The binder, an antibody Fv, covered a patch of strands and neighbouring short helices on a DUF2442 domain-containing protein from Thiodictyon. Every verdict on binding here came from scoring the interfaces of predicted structures, so neither structures nor outcomes were measured.

Target: MTGSVKGKAVHFDDRFLHVELEDGRIISTPMLWYTDLQSATMRELKNCVFICHGTGIEWPDLDYHLSIESMLAFHSERQAA

Starting design: VH: QVQLVQSGAEVKKPGSSVKVSCKASGGTFSTGILSWVRQAPGQGLEWMGWISVSSGKTNYAQKFQGRVIITADESSNTAYMELNSLKSEDTAVYYCAKVLKEGPTPPFSNQLNGLSIWGQGTMVTVSS VL: DIVLTQTPLSLPVSLGDQASISCRSSQSLVDSNGNTYLHWYLQKPGQSPKLLIYKVSNHYSGVPDRFSGSGSGTDFTLKISRVEAEDLGVYFCSQTFQYSSITFGAGTKLELK

Structure prediction before any mutation:
Amino acid sequence: MTGSVKGKAVHFDDRFLHVELEDGRIISTPMLWYTDLQSATMRELKNCVFICHGTGIEWPDLDYHLSIESMLAFHSERQAA
Amino acid sequence: QVQLVQSGAEVKKPGSSVKVSCKASGGTFSTGILSWVRQAPGQGLEWMGWISVSSGKTNYAQKFQGRVIITADESSNTAYMELNSLKSEDTAVYYCAKVLKEGPTPPFSNQLNGLSIWGQGTMVTVSS
Amino acid sequence: DIVLTQTPLSLPVSLGDQASISCRSSQSLVDSNGNTYLHWYLQKPGQSPKLLIYKVSNHYSGVPDRFSGSGSGTDFTLKISRVEAEDLGVYFCSQTFQYSSITFGAGTKLELK
Repeated sequence: MTGSVKGKAVHFDDRFLHVELEDGRIISTPMLWYTDLQSATMRELKNCVFICHGTGIEWPDLDYHLSIESMLAFHSERQAA
Repeated sequence: QVQLVQSGAEVKKPGSSVKVSCKASGGTFSTGILSWVRQAPGQGLEWMGWISVSSGKTNYAQKFQGRVIITADESSNTAYMELNSLKSEDTAVYYCAKVLKEGPTPPFSNQLNGLSIWGQGTMVTVSS
Repeated sequence: DIVLTQTPLSLPVSLGDQASISCRSSQSLVDSNGNTYLHWYLQKPGQSPKLLIYKVSNHYSGVPDRFSGSGSGTDFTLKISRVEAEDLGVYFCSQTFQYSSITFGAGTKLELK
């Protein structure tokens, strides 16, 4: 997997943020990863747009950005303690 | 839709103080980090300090330590920068600017992103 | 403090030219997670600075594709593939790697020949 992942749609609920990709995959990650989104109203959350040729998501009412590739990141440092 | 609107221009005498306000719109003030940057006429940009609104934690550039006070009032969505003991070299445009928020939110992160939203600037002129 | 050195300080161009601006840092801007904290701003005459590129290569909202950022460690470049009139102004690089000592480059003025 060498190319950039491109999103087509964003969905969310109280547990997960879901991003549908143009190639048919869906990436789902816990909403707990996105603390600044958890305090937003539903209107603010629904107002999101794709940026960077579909590889990023912006919430303009929140000035909040998310790289779709970052949703796939694995944090090895979480096990140090 | 996030906007920062600053108070109007000020003319001050040496030795006095100035307090510039920065009012935020949008849903991010309570979780925001706001920075103050100044620009003397014909000069570059100089960072003064920032405040984390939620915690009240501040960090000041060494040059301004002891002269600058940055505060925030959540009830009015307004941050303030006060610069004391003004000198003629403090004549500048003073900007407030918001740090870009980026997810996912990593644990124990102290790093700051770029300054995404800037106020219109406040000219402060210090002359006798 | 981390010193950012921009070159050139003045860059005369014709509309449609490619432009390239360099920013060199006195030390690495990469954290232990591999993130690099170098950003680019444009200040047009009489206006506040505007964020163009954050963390080396990421476009902020509304920034045209003709802008691109690249680099690693200490050496960074902003390129404009086809300069337009609205691109004229002063470009600043900035680092936020040291959250207690944020610094800016001196600026590069992009101006017409």

Numbering runs sequentially along each chain, without an antibody scheme. At the start, CDR-H3 lay along the target's D63–H65 strand and reached its W33–D36 helix, while the light chain met target H53, E58, D63 and H65.

## Candidate 1

The heavy-chain mutations were T to I at position 28 and T to S at 105, with light-chain Y to D at 54. T28 had grazed target D61 and L62, T105 had hydrogen-bonded to W33 and T35, and Y54 to H65.

The candidate ranked far worse, with no reliable pose. Aspartate probably fell short of H65, though the mutations were not tested separately.

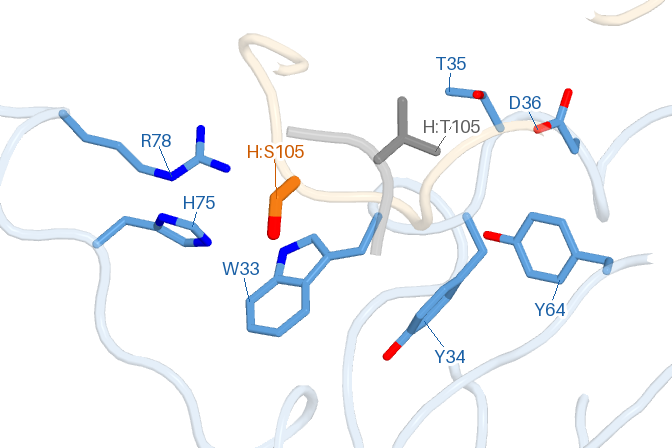
Heavy-chain T to S at 105, overlaid on the starting pose near target W33–D36, with the old side chain gray, the new orange and the target blue. Dashes in these pictures mark polar contacts in a single prediction; only those that persist from model to model count as bonds in the text.

## Candidate 2

Heavy-chain T to I at position 28 returned, alongside heavy-chain K to S at 101 and light-chain S to D at 100. K101 had packed against target D36 and Y64 and paired its backbone with H65; S100 had no stable contact.

The modelled interface improved, making this the current lead. I28 nestled against target A40 and L62, a natural setting for a hydrophobic side chain. S101 hydrogen-bonded to D36 and extended the backbone pairing to D63, while heavy-chain P104 picked up F74. Either heavy-chain mutation could have helped; D100 made no lasting contact.

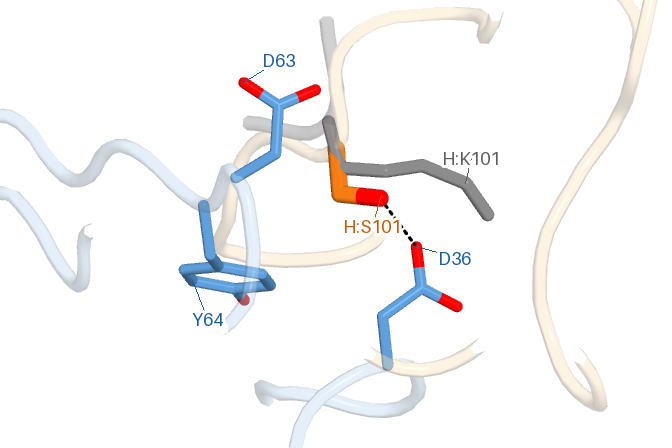
Heavy-chain K to S at 101, with target D36, D63 and Y64.

## Candidate 3

Heavy-chain P to V at position 104 and T to L at 105 came with light-chain Y to S at 54. P104 had sat against target W33, Y34, L66, S70 and F74, T105 against T35, and Y54 against H65.

Predicted binding fell sharply, and the Fv could not be placed with confidence. Proline both stiffens a loop and stacks well on aromatic rings, so its loss was one plausible cause.

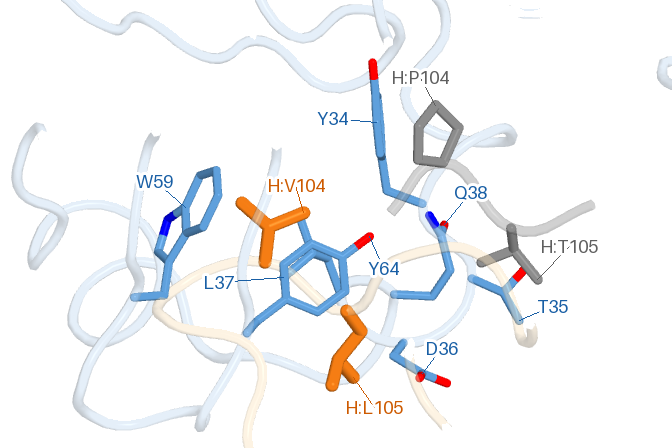
Heavy-chain P to V at 104 and T to L at 105, overlaid on the lead's pose near target Y34–Q38 and Y64.

## Candidate 4

Here the heavy chain took G to N at position 103 and P to R at 104, and the light chain Y to F at 54. G103 had hydrogen-bonded through its backbone to target Y64 and H65, P104 had faced the aromatic cluster, and Y54 had bonded to H65.

The modelled interface deteriorated badly, leaving no trustworthy pose. Arginine may have been too bulky for the cluster, and phenylalanine lacks tyrosine's hydrogen-bonding hydroxyl.

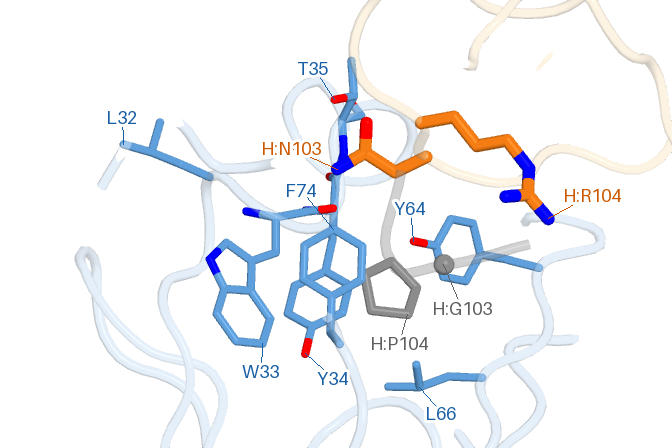
Heavy-chain G to N at 103 and P to R at 104, overlaid on the lead's pose near target W33, Y34, Y64 and F74.

## Candidate 5

Heavy-chain G to Q at position 103 and T to S at 105 joined light-chain Y to I at 54. The old residues had bonded to target Y64 and H65, to W33 and T35, and to H65, respectively.

This ranked far below the current lead, and its placement was uncertain. With the backbone so close to the target strand, position 103 may have had no room for a side chain.

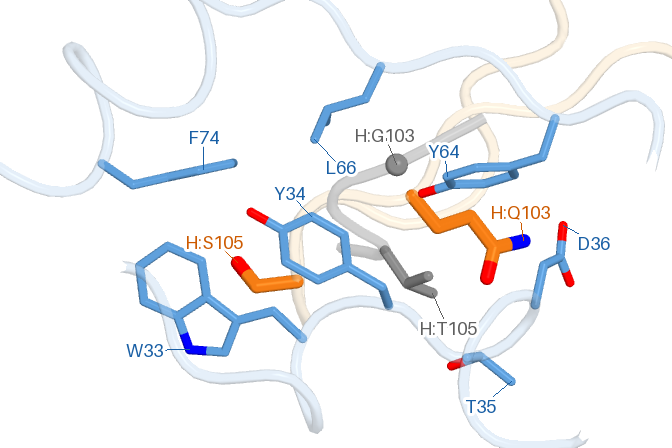
Heavy-chain G to Q at 103 and T to S at 105, with target W33–D36, Y64 and L66.

## Candidate 6

The mutations were heavy-chain T to E at position 105 and S to D at 116, plus light-chain Y to E at 60. T105 had rested on target T35, while S116 and Y60 both hydrogen-bonded to D63.

The candidate was predicted to bind far worse and had no dependable pose. Charge repulsion was the likely reason, since the new acids would have sat near target D36 and D63.

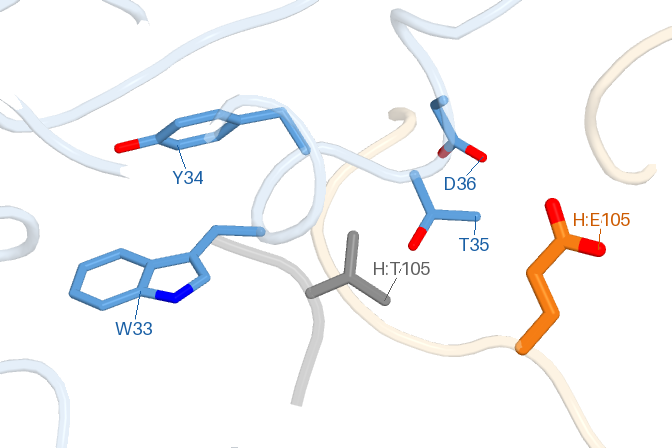
Heavy-chain T to E at 105, overlaid on the lead's pose near target W33–D36.

## Candidate 7

The heavy chain received L to Q at position 100, S to R at 101 and G to V at 103. L100 had packed against target D63 and H65, and the other two had supplied backbone bonds to that strand.

The ranking dropped steeply, with no convincing pose. Strand pairing requires a close approach, which the added bulk at 101 and 103 could have prevented.

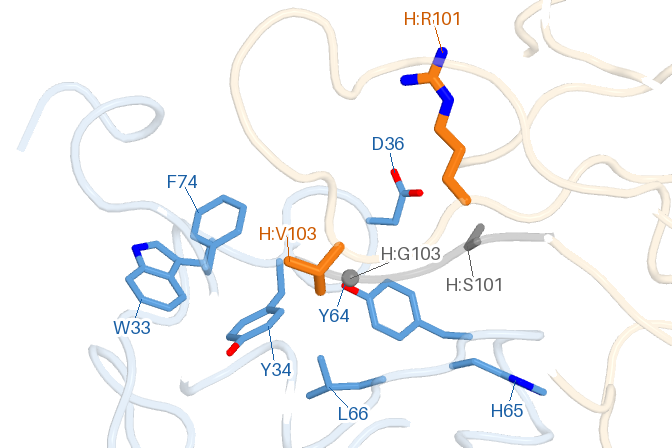
Heavy-chain S to R at 101 and G to V at 103, overlaid on the lead's pose near target D36 and Y64–L66.

## Candidate 8

This candidate carried heavy-chain E to R at position 102, F to W at 108 and S to H at 116. E102 had only brushed target Y64 and H65, and F108 had brushed R78; S116 had bonded to D63.

The modelled interface deteriorated greatly, and no pose was credible. Histidine may have fitted poorly beside D63, although all three side chains had grown.

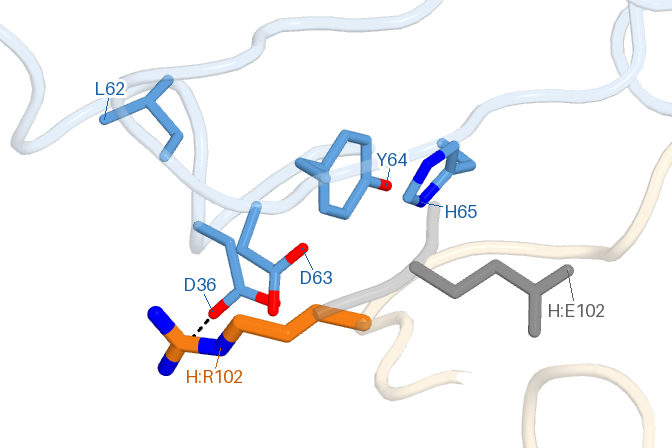
Heavy-chain E to R at 102, with target D36 and L62–H65.

## Candidate 9

The heavy-chain mutations were S to E at position 52, S to R at 54 and T to K at 105. Neither serine had held a contact, whereas T105 had packed on target T35 and bonded to the backbone of W33 and T35.

It ranked better and became the current lead. Yet E52 had no steady partner, R54 merely grazed target S39, K105 lay loosely by W33, T35 and D36, and heavy-chain P104 lost L66. These contacts did not explain the gain, though positive charge near D36 may have contributed.

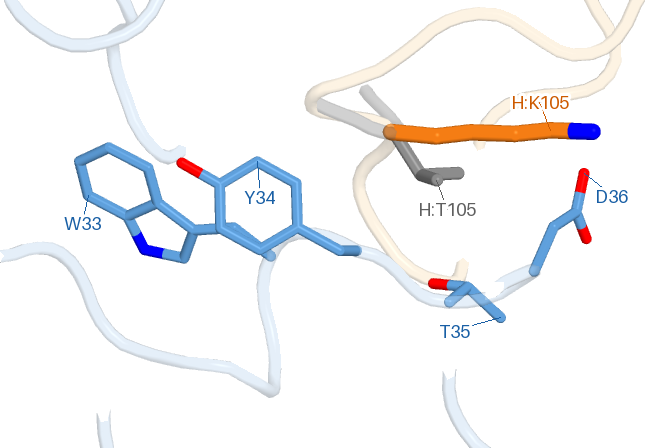
Heavy-chain T to K at 105, with target W33–D36.

## Candidate 10

Heavy-chain G to Q at position 103 was combined with P to H at 104 and I to H at 117. G103 had bonded to target Y64 and H65, P104 had packed against W33, Y34, S70 and F74, and I117 against D63.

Binding was predicted to be far worse, with the pose unresolved. Enlarging the compact glycine–proline pair again seemed a likely culprit.

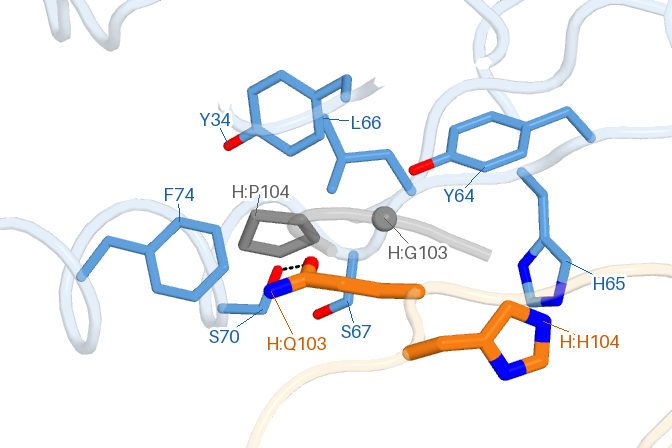
Heavy-chain G to Q at 103 and P to H at 104, with target Y34, Y64–S67, S70 and F74.

## Candidate 11

Heavy-chain E to V at position 102 accompanied light-chain N to Y at 33 and F to L at 97. E102 had skimmed target Y64 and H65, N33 had skimmed E77, and F97 had no regular partner.

The ranking was essentially unchanged, so the current lead stayed. V102 kept the same faint contacts, and neither Y33 nor L97 engaged the target. Light-chain S61 gained a hydrogen bond to target H65, without evident benefit.

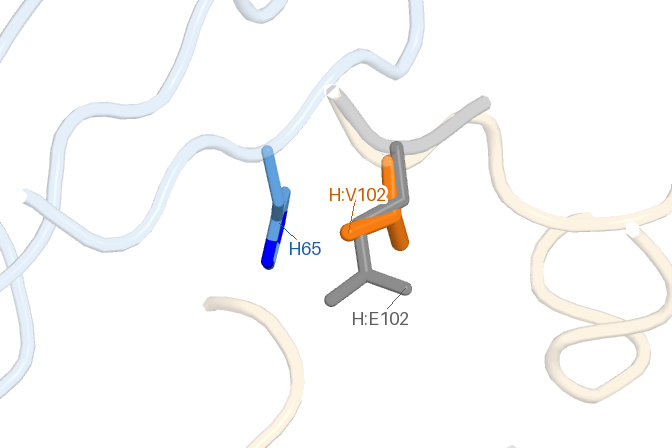
Heavy-chain E to V at 102, beside target H65.

## Candidate 12

Heavy-chain S to R at position 30 and K to M at 105 came with light-chain N to A at 33. All had made marginal contacts: S30 with target S39, K105 with W33, T35 and D36, and N33 with E77.

Predicted binding held about level, and the mutations were not kept. R30 formed a salt bridge with target E44, M105 made a backbone bond to W33, and A33 had no steady contact. Charge at 105 was apparently dispensable, unless R30 compensated.

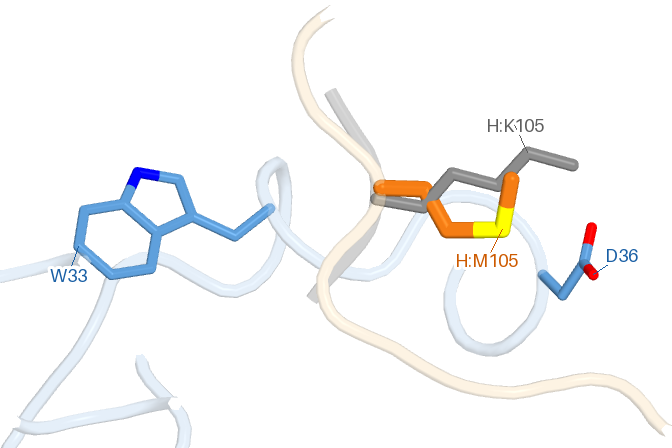
Heavy-chain K to M at 105, with target W33 and D36.

## Candidate 13

The heavy chain took G to F at position 32, E to V at 102 and N to T at 113. Only E102 had touched the target, lightly, at Y64 and H65.

The modelled interface improved, and this took over as the current lead. V102 still made only glancing contact, and F32 and T113 none that persisted. Elsewhere, heavy-chain I28 gained packing against target S39 and A40, and V2 traded D61 for D63. The effect was probably indirect, perhaps through loop shape, since V102 had brought no gain in candidate 11.

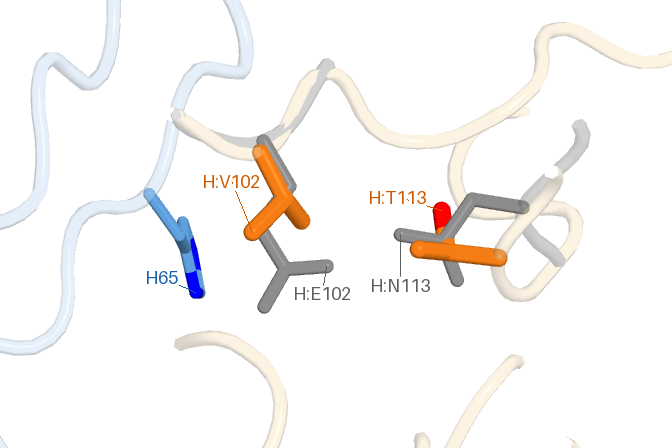
Heavy-chain E to V at 102 and N to T at 113, with target H65.

## Candidate 14

The mutations, all heavy-chain, were L to W at position 100, V to W at 102 and K to R at 105. L100 had packed against target D63 and H65, and V102 had grazed Y64 and H65. K105 by now had a backbone bond to W33 and a salt bridge to D36.

The candidate ranked far worse and yielded no reliable pose. Arginine preserved the charge, so crowding by the tryptophans seemed the likelier cause.

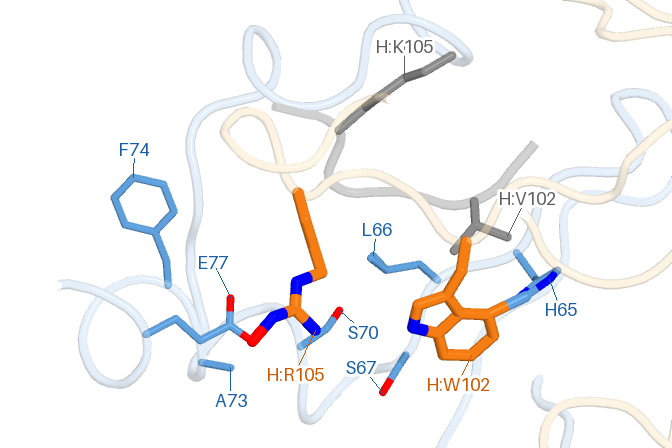
Heavy-chain V to W at 102 and K to R at 105, with target H65–S67, S70 and F74.

## Candidate 15

Heavy-chain L to I at position 34 was tried with light-chain N to Y at 33 and H to F at 59. Only H59 had reached the target, brushing C52 and H65.

The modelled interface neither improved nor deteriorated appreciably, and the current lead stood. F59 brushed the same residues while I34 and Y33 stayed uninvolved, as might be expected at the periphery.

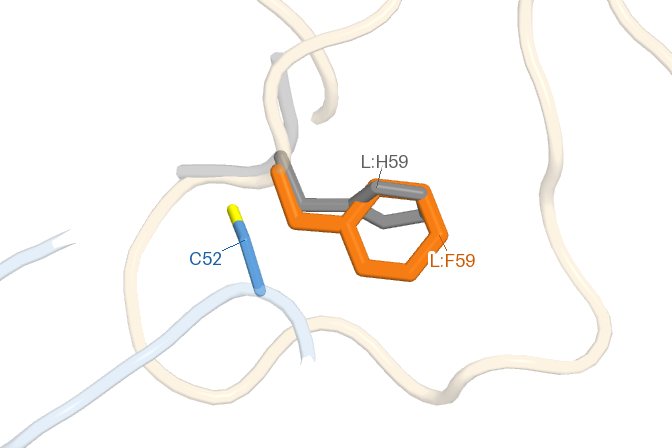
Light-chain H to F at 59, beside target C52.

## What the predictions favored

Candidate 13 was the best overall, ranking far better than the start with a confidently predicted interface. It carried heavy-chain I28, F32, E52, R54, S101, V102, K105 and T113, and light-chain D100.

Final design: VH: QVQLVQSGAEVKKPGSSVKVSCKASGGIFSTFILSWVRQAPGQGLEWMGWIEVRSGKTNYAQKFQGRVIITADESSNTAYMELNSLKSEDTAVYYCAKVLSVGPKPPFSNQLTGLSIWGQGTMVTVSS VL: DIVLTQTPLSLPVSLGDQASISCRSSQSLVDSNGNTYLHWYLQKPGQSPKLLIYKVSNHYSGVPDRFSGSGSGTDFTLKISRVEAEDLGVYFCSQTFQYDSITFGAGTKLELK

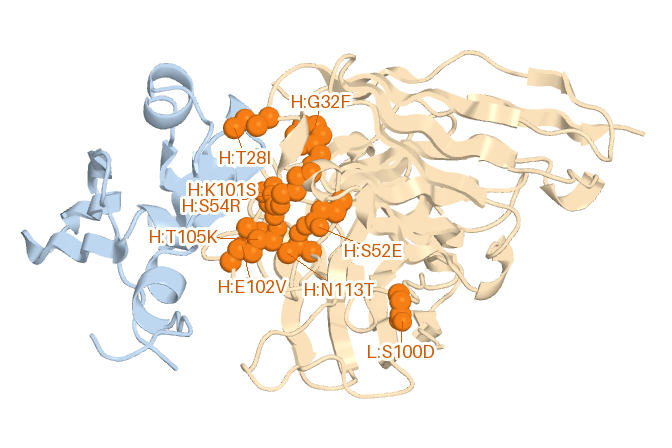
The final complex, with the target pale blue, the binder pale orange and side chains differing from the start as orange spheres.

The predictions favored CDR-H3 backbone pairing with the target's D63–H65 strand, using a small serine at heavy-chain 101 and glycine at 103, followed by P104 against target W33, Y34 and F74. Target D63 was best served by a positive charge and hydroxyl donors: heavy-chain K98 and S116, and light-chain Y60. Target H65 took packing from heavy-chain L100 and a hydrogen bond from light-chain Y54. At the edges, hydrophobic heavy-chain I28 suited target A40 and L62, and heavy-chain R54 and K105 ended up salt-bridged to D36, though methionine at 105 was also tolerated.

Every candidate that replaced heavy-chain L100, G103, P104 or S116, or light-chain Y54, ranked far worse. Because mutations always came in groups, no single position could be blamed, but the predictions argued for preserving these residues, keeping bulk out of heavy-chain positions 100–104, and avoiding acids opposite target D36 and D63.